Engineer: The target is the ATP-cone domain of the transcriptional repressor NrdR from Burkholderia mallei. The site is largely helical, mixing hydrophobic and basic side chains, and the binder is a nanobody.

Target: PAVVKKDGSRTEFDRRKIVASMQLALRKRPVAADAIDAAVARIEYQLLASGEREVRSEKLGELVMNELRQLDTIAYVRFASVYRRFEDVSE

Starting nanobody: QLQLVESGGGLVQAGGSMRLSCAASGSIDFVWMGWHRQAPGKQRELVAAIADDVTYYDDSVKGRFTISRDNTKNTVYLQMNSLKVEDTAVYYCARLRDGLFDEVDYWGQGTQVTVSS

Co-folded model of the target and the binder:
């Protein structure tokens, strides 16, 4: 599916971007690489099962956070704090 | 407000190498920095990204391009080897909003890379 950014622009979904993001959040955590691949596969399945041609980037972020929460609480906090950092300058 | 200044672009022959630099006016620790490019008539596309020691590469450049960073200089680099004519584009440094690479918070001005046969 296409990923719709906040500015309305569109890009192709690329699972490797999600893998890289999760690798950063999970660095130095006791989570194997195949668990990351499985989490990304679950995200892809959810997108396909929805039948939607498009997904908003915000929704994709929520799916990633949900998977990280199940994998490792510290990684979840790392991802969530980075994710929200871009909003605090305007508030 | 973060400022990004690219340098290093120019003319190079196919098969050659070139190194792009992006100096940031603030810390780049633990944020995703990326290089995008826009060829004539095409959309701007992500080429490579780096955060800490985690990297991402588009398939078209994997094995030929290397993204790296120098934290002491707040600078990101793109080493481009084995250049092809299709690598011709304006290359933009970017700070990405998050690890999803779908949002860009700051763009540089761009630097032209032209690869001649």
């Amino acid at each position: 599916p296409a990923v719709v950014k906040k500015d309305g622009s569109r890009t192709e979904f690329d699972r490797r971007k999600i893998v890289a993001s999760m690798q950063l959040a999970l660095r130095k955590r006791p989570v194997a690489a195949d668990a990351i691949d499985a989490a990304v596969a679950r995200i892809e399945y959810q997108l396909l099962a929805s039948g939607e041609r498009e997904v908003r980037s915000e929704k994709l972020g929520e799916l990633v956070m949900n998977e990280l929460r199940q994998l490792d609480t510290i990684a979840y906090v790392r991802f969530a704090s980075v994710y929200r950092r871009f909003e605090d300058v305007s508030e | 407000q973060l400022q990004l200044v690219e340098s290093g672009g120019g003319l190079v022959q196919a098969g050659g190498s070139m190194r792009l630099s992006c100096a940031a006016s603030g810390s780049i620790d633990f944020v995703w920095m990326g290089w995008h490019r826009q060829a004539p008539g095409k959309q701007r596309e992500l080429v490579a990204a780096i955060a800490d020691d985690v990297t991402y590469y588009d398939d078209s450049v994997k094995g030929r391009f290397t993204i790296s960073r120098d934290n002491t200089k707040n600078t990101v680099y793109l080493q481009m080897n084995s250049l092809k004519v299709e690598d011709t584009a304006v290359y933009y440094c970017a700070r990405l909003r998050d690890g999803l690479f779908d949002e860009v918070d700051y763009w540089g001005q761009g630097t032209q890379v032209t690869v001649s046969s």

Analyst: All structures and binding outcomes here are computed, not measured. Numbering runs sequentially along each chain, without an antibody scheme.

Engineer: Could changing the binder's valine 31 to isoleucine, glycine 99 to tyrosine and phenylalanine 101 to methionine cost it some grip?

Analyst: No, the predicted grip tightens. In CDR3, Gly99 only grazes the target, whereas Tyr99 packs against target Leu24, Ala25, Arg78, Phe79 and Val82, with a backbone hydrogen bond to Ser21 and another hydrogen bond to Arg27. Binder residue 101 still meets target Lys17, and 31 still lacks steady contact. Covering that largely hydrophobic patch probably helps, though this mutant cannot separate the mutations. All three carry forward.

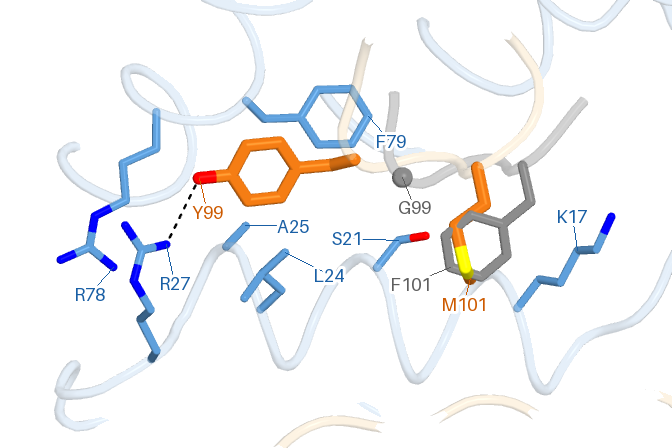
Glycine 99 to tyrosine and phenylalanine 101 to methionine, with old side chains gray, new ones orange and target residues, including Lys17, Leu24 and Phe79, blue. Here and below, any dashes link polar atoms that lie close in one sampled model; the text counts only contacts that most of the models share.

Engineer: Where does reverting tyrosine 99 to glycine and methionine 101 to phenylalanine land relative to the best design so far?

Analyst: Below it, by prediction. Residue 101 keeps target Lys17, but the tyrosine's packing and hydrogen bonds vanish. Binder Ile31 alone apparently cannot sustain the gain.

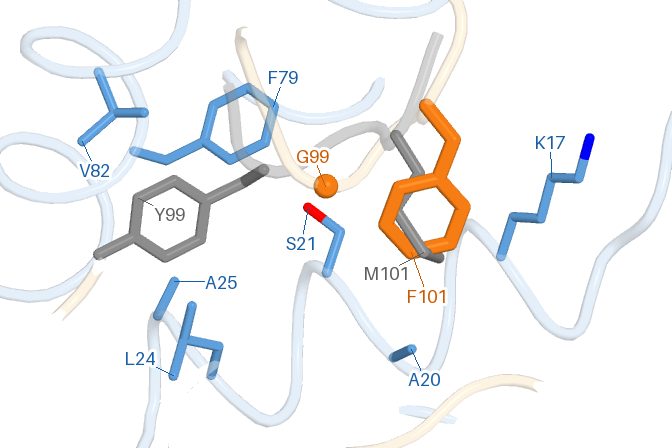
Tyrosine 99 to glycine and methionine 101 to phenylalanine, near target Lys17, Ser21 and Leu24.

Engineer: What is your estimate: does tyrosine 99 to phenylalanine strengthen, weaken or preserve binding?

Analyst: It roughly preserves predicted binding. The pose shifts: Phe99 rests on target Lys17 and Ala20, and binder Asp53 gains a salt bridge to target Arg27. The hydroxyl seems dispensable, perhaps because the new contacts compensate. Tyr99 stays.

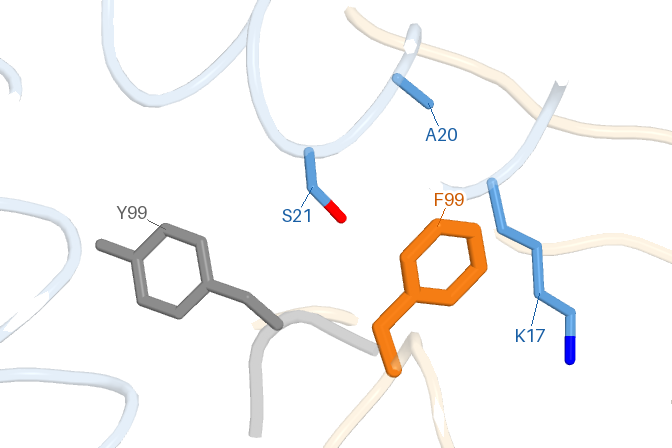
Tyrosine 99 to phenylalanine near target Lys17, Ala20 and Ser21, with the old binder overlaid on the new pose.

Engineer: Will the target be bound less tightly after leucine 100 to phenylalanine?

Analyst: Yes, less tightly in the model. Leu100 touches target Gly61 and Phe79; the ring instead meets Ser57, Leu60 and Gly61. Binder Tyr99 also loses target Leu24 and Ala25, suggesting that the extra bulk unsettles its neighbor. Leucine stays.

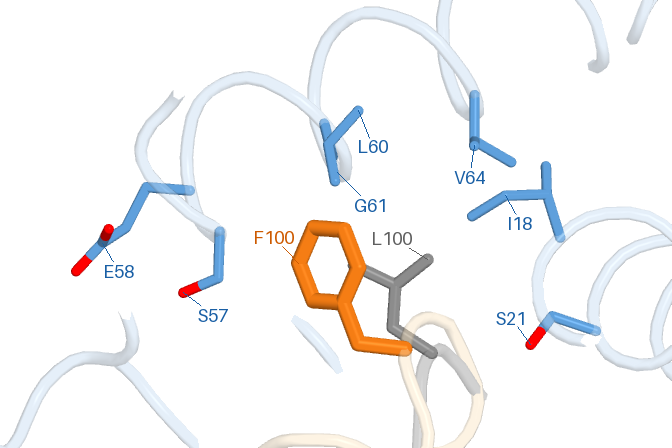
Leucine 100 to phenylalanine, beside target Ser57, Leu60 and Gly61.

Engineer: I need to at least match the best design so far. Does combining arginine 97 to methionine, tyrosine 99 to tryptophan and aspartate 102 to tyrosine clear that bar?

Analyst: Yes, it is predicted to match, but is not carried forward. Met97 removes a positive charge near target Lys6 and touches Phe86. Trp99 keeps most of tyrosine's contacts. Tyr102 reaches beyond target Ser57 to Val3, Lys5, Thr11, Lys17 and Leu60, yet the broader contact brings no net gain.

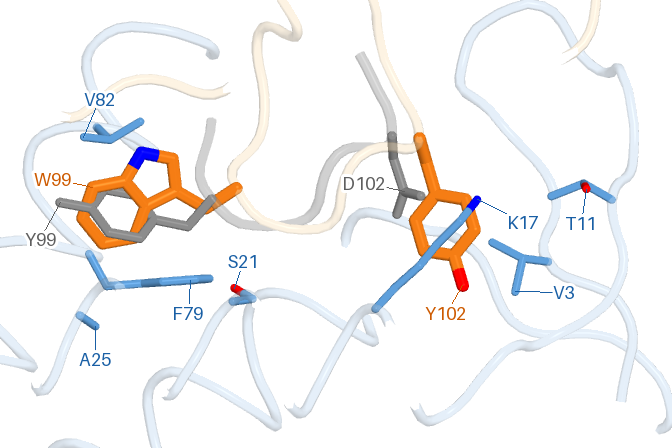
Tyrosine 99 to tryptophan and aspartate 102 to tyrosine, with target Val3, Lys17 and Phe79.

Engineer: Could arginine 97 to valine loosen the grip?

Analyst: No, the modelled grip stays about the same. Valine trades possible repulsion from target Lys6 for packing on Phe86, while binder Tyr99 loses its hydrogen bond to target Arg27. These effects may cancel. Arg97 remains.

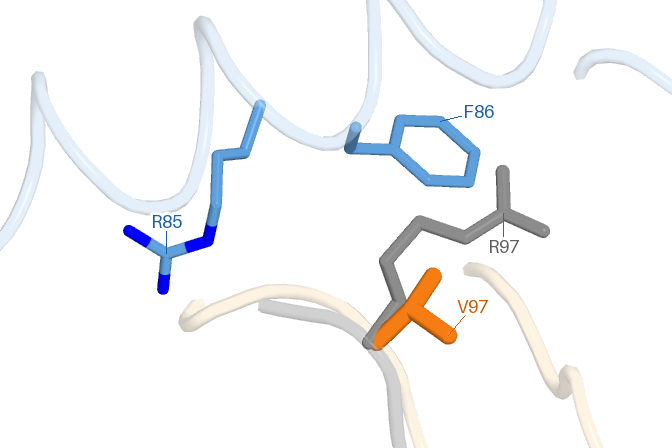
Arginine 97 to valine, near target Arg85 and Phe86.

Engineer: Where does aspartate 58 to glycine land against the best design so far?

Analyst: On par, as computed, and it is not kept. Either residue only brushes target Arg16, so there is probably little to lose.

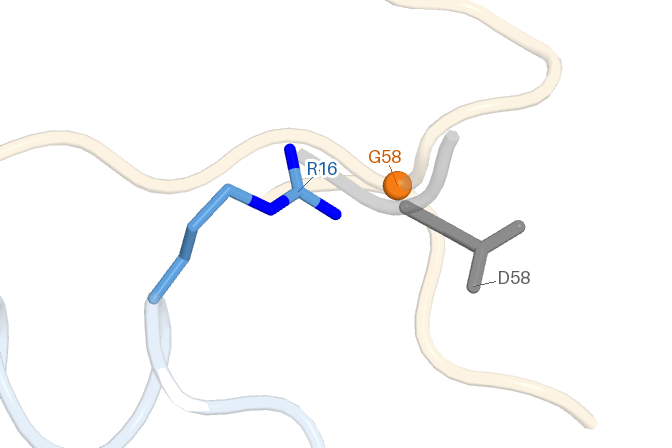
Aspartate 58 to glycine, beside target Arg16.

Engineer: Would you expect isoleucine 31 to valine, tyrosine 99 to phenylalanine and methionine 101 to phenylalanine to strengthen, weaken or preserve binding?

Analyst: Preserve it, by this estimate, so nothing carries forward. The pose shifts, placing Phe99 on target Lys17 and Ala20, and Phe101 on target Val3, Lys5, Ser57 and Leu60. Residue 31 still lacks steady contact. This mutant differs from the start only at 99, which suggests that an aromatic ring there suffices for the earlier gain.

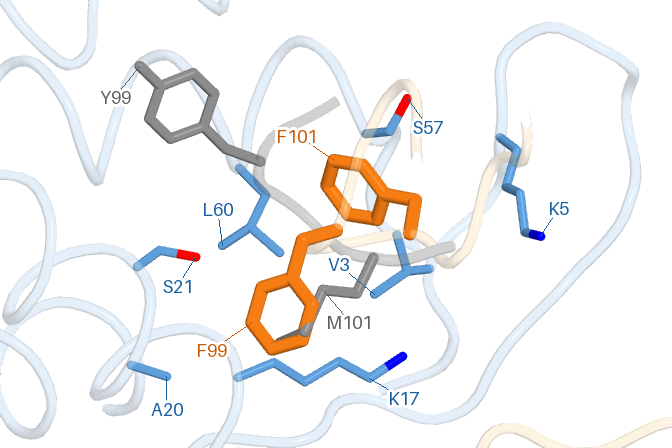
Tyrosine 99 to phenylalanine and methionine 101 to phenylalanine near target Lys5, Lys17 and Leu60, with the old binder overlaid on the new pose.

Engineer: Will the target be held less tightly after tryptophan 32 to tyrosine, tyrosine 99 to glutamate and glutamate 103 to threonine?

Analyst: Yes, far less tightly by prediction. Beforehand, Trp32 covers target Ala20 and Leu24, Tyr99 covers the hydrophobic patch, and Glu103 hydrogen-bonds to target Lys6's backbone. The mutant has no reliable pose, so its contacts are unknown. A carboxylate may suit that patch poorly, but no single mutation can be blamed.

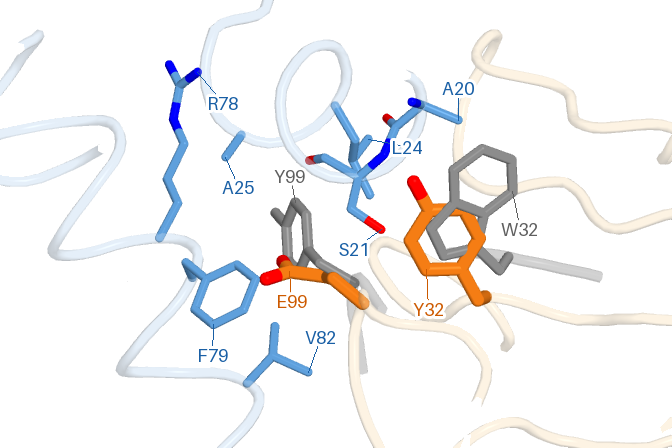
Tyrosine 99 to glutamate and tryptophan 32 to tyrosine, with target Ala20, Leu24 and Phe79.

Engineer: Does a mutant with leucine 96 to serine, arginine 97 to valine and methionine 101 to glycine at least equal the best design so far?

Analyst: No, it is predicted to fall short. Residue 96 has no steady contact either way, Val97 meets target Phe86, and Gly101 gives up target Lys17. The pose shifts, and binder Tyr99 loses target Leu24 and Ala25. Val97 alone is neutral, so suspicion falls on the other mutations or the combination.

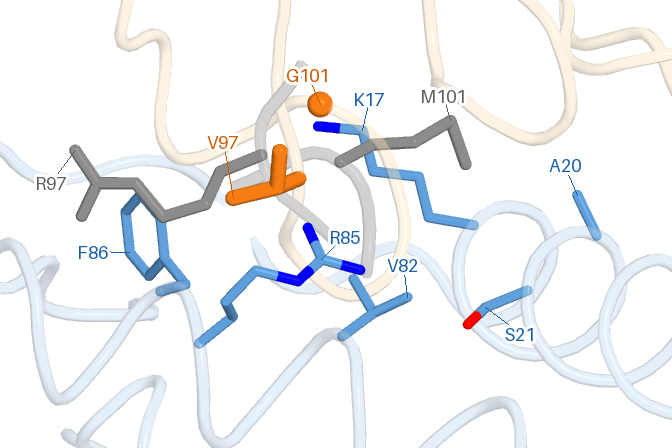
Arginine 97 to valine and methionine 101 to glycine, with target Lys17 and Phe86.

Engineer: Could aspartate 53 to glycine with aspartate 102 to tryptophan cost some grip?

Analyst: No, the computed grip tightens, and both carry forward. Asp102 hydrogen-bonds to target Ser57, whereas Trp102 spreads over target Val3, Lys5, Lys17, Ile18 and Leu60. Its large ring plausibly suits those aliphatic side chains and lysine stems. However, the earlier Tyr102 mutant shows no gain, and the mutation at 53 may contribute despite lacking steady contact.

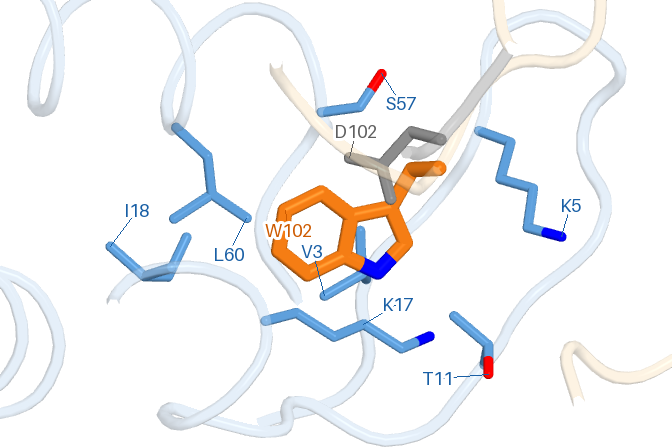
Aspartate 102 to tryptophan, among target Val3, Ile18 and Leu60.

Engineer: Where does isoleucine 31 to arginine land relative to this new best design so far?

Analyst: Below it, in the prediction. Ile31 now rests against target Val82, and arginine exchanges that for Phe86. A compact hydrophobic side chain seems to fit better than a long charged one, and Ile31 stays.

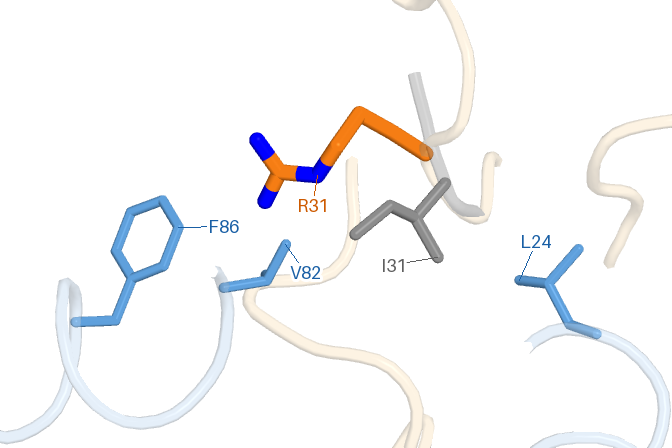
Isoleucine 31 to arginine, with target Leu24, Val82 and Phe86.

Engineer: What is your estimate for arginine 97 to glutamine, tyrosine 99 to arginine and tryptophan 102 to glutamine: stronger, weaker or preserved binding?

Analyst: Weaker, as modelled. Gln97 keeps target Phe86, but Arg99 loses target Leu24 and Ala25, and Gln102 loses target Lys17, Ile18 and Leu60. New hydrogen bonds apparently cannot replace the aromatic packing, though the mutations' separate effects are unknown.

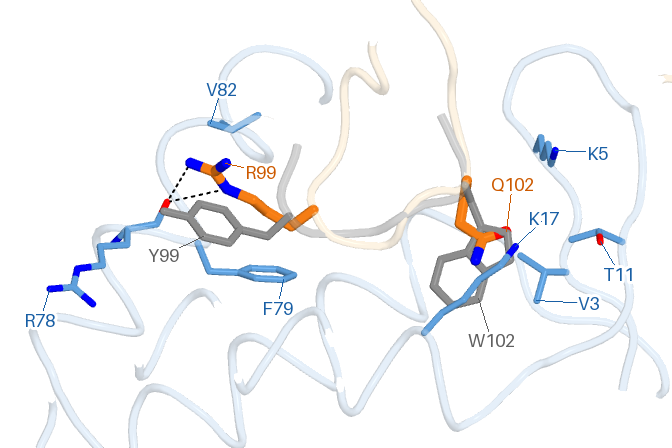
Tryptophan 102 to glutamine and tyrosine 99 to arginine, with target Lys5, Arg78 and Phe79.

Engineer: Will the target be bound less tightly after leucine 96 to serine alone?

Analyst: No, more tightly by prediction, and serine is kept. Neither residue steadily touches the target, so direct contacts do not explain it. CDR3 may settle differently: binder Asp98 gains a salt bridge to target Lys6, and binder Trp102 a hydrogen bond to target Ser57. This points to Gly101 as the likelier liability in the earlier Ser96 mutant, although the backgrounds differ.

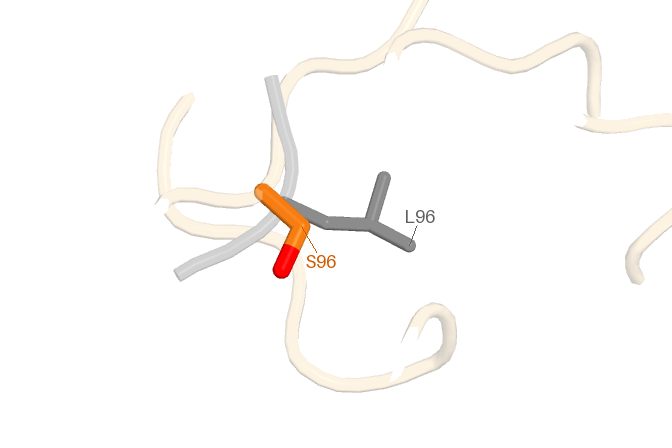
Leucine 96 to serine, with no target residue close enough to draw.

Engineer: Which design is best overall?

Analyst: That one, carrying Ile31, Gly53, Ser96, Tyr99, Met101 and Trp102. Its predicted binding is far better than the start's, with a confidently modelled interface.

Final nanobody: QLQLVESGGGLVQAGGSMRLSCAASGSIDFIWMGWHRQAPGKQRELVAAIADGVTYYDDSVKGRFTISRDNTKNTVYLQMNSLKVEDTAVYYCARSRDYLMWEVDYWGQGTQVTVSS

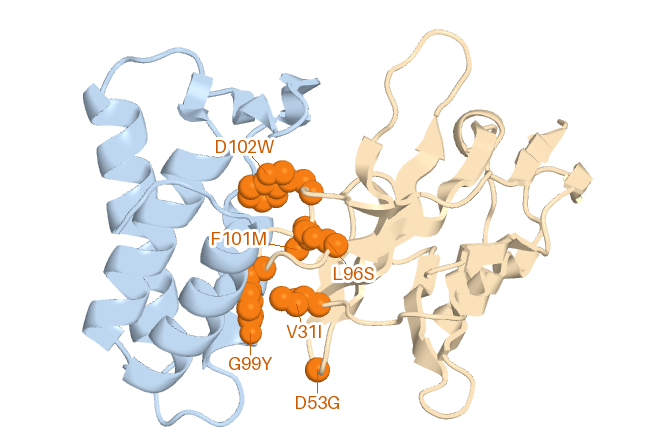
The final complex, with the target pale blue, the binder pale orange and side chains that differ from the start as orange spheres.

Engineer: What does this target want from a binder?

Analyst: The predictions favor an aromatic residue at binder position 99, where tyrosine covers target Leu24, Ala25, Phe79 and Val82. They also favor leucine at 100, a sizeable hydrophobic side chain at 101, a compact one at 31, serine at 96, and tryptophan at 102 together with glycine at 53.

Around these, binder Trp32, Ala51 and Val54 pack on target Leu24. Binder Asp52, Asp59 and Asp98 pair with target Arg27, Arg16 and Lys6, while binder Tyr56 and Glu103 add hydrogen bonds, though none of these is tested alone.

The predictions disfavor arginine at 31 and phenylalanine at 100. Combined mutants also argue, less directly, against glycine or charge at 99, glycine at 101 and glutamine at 102.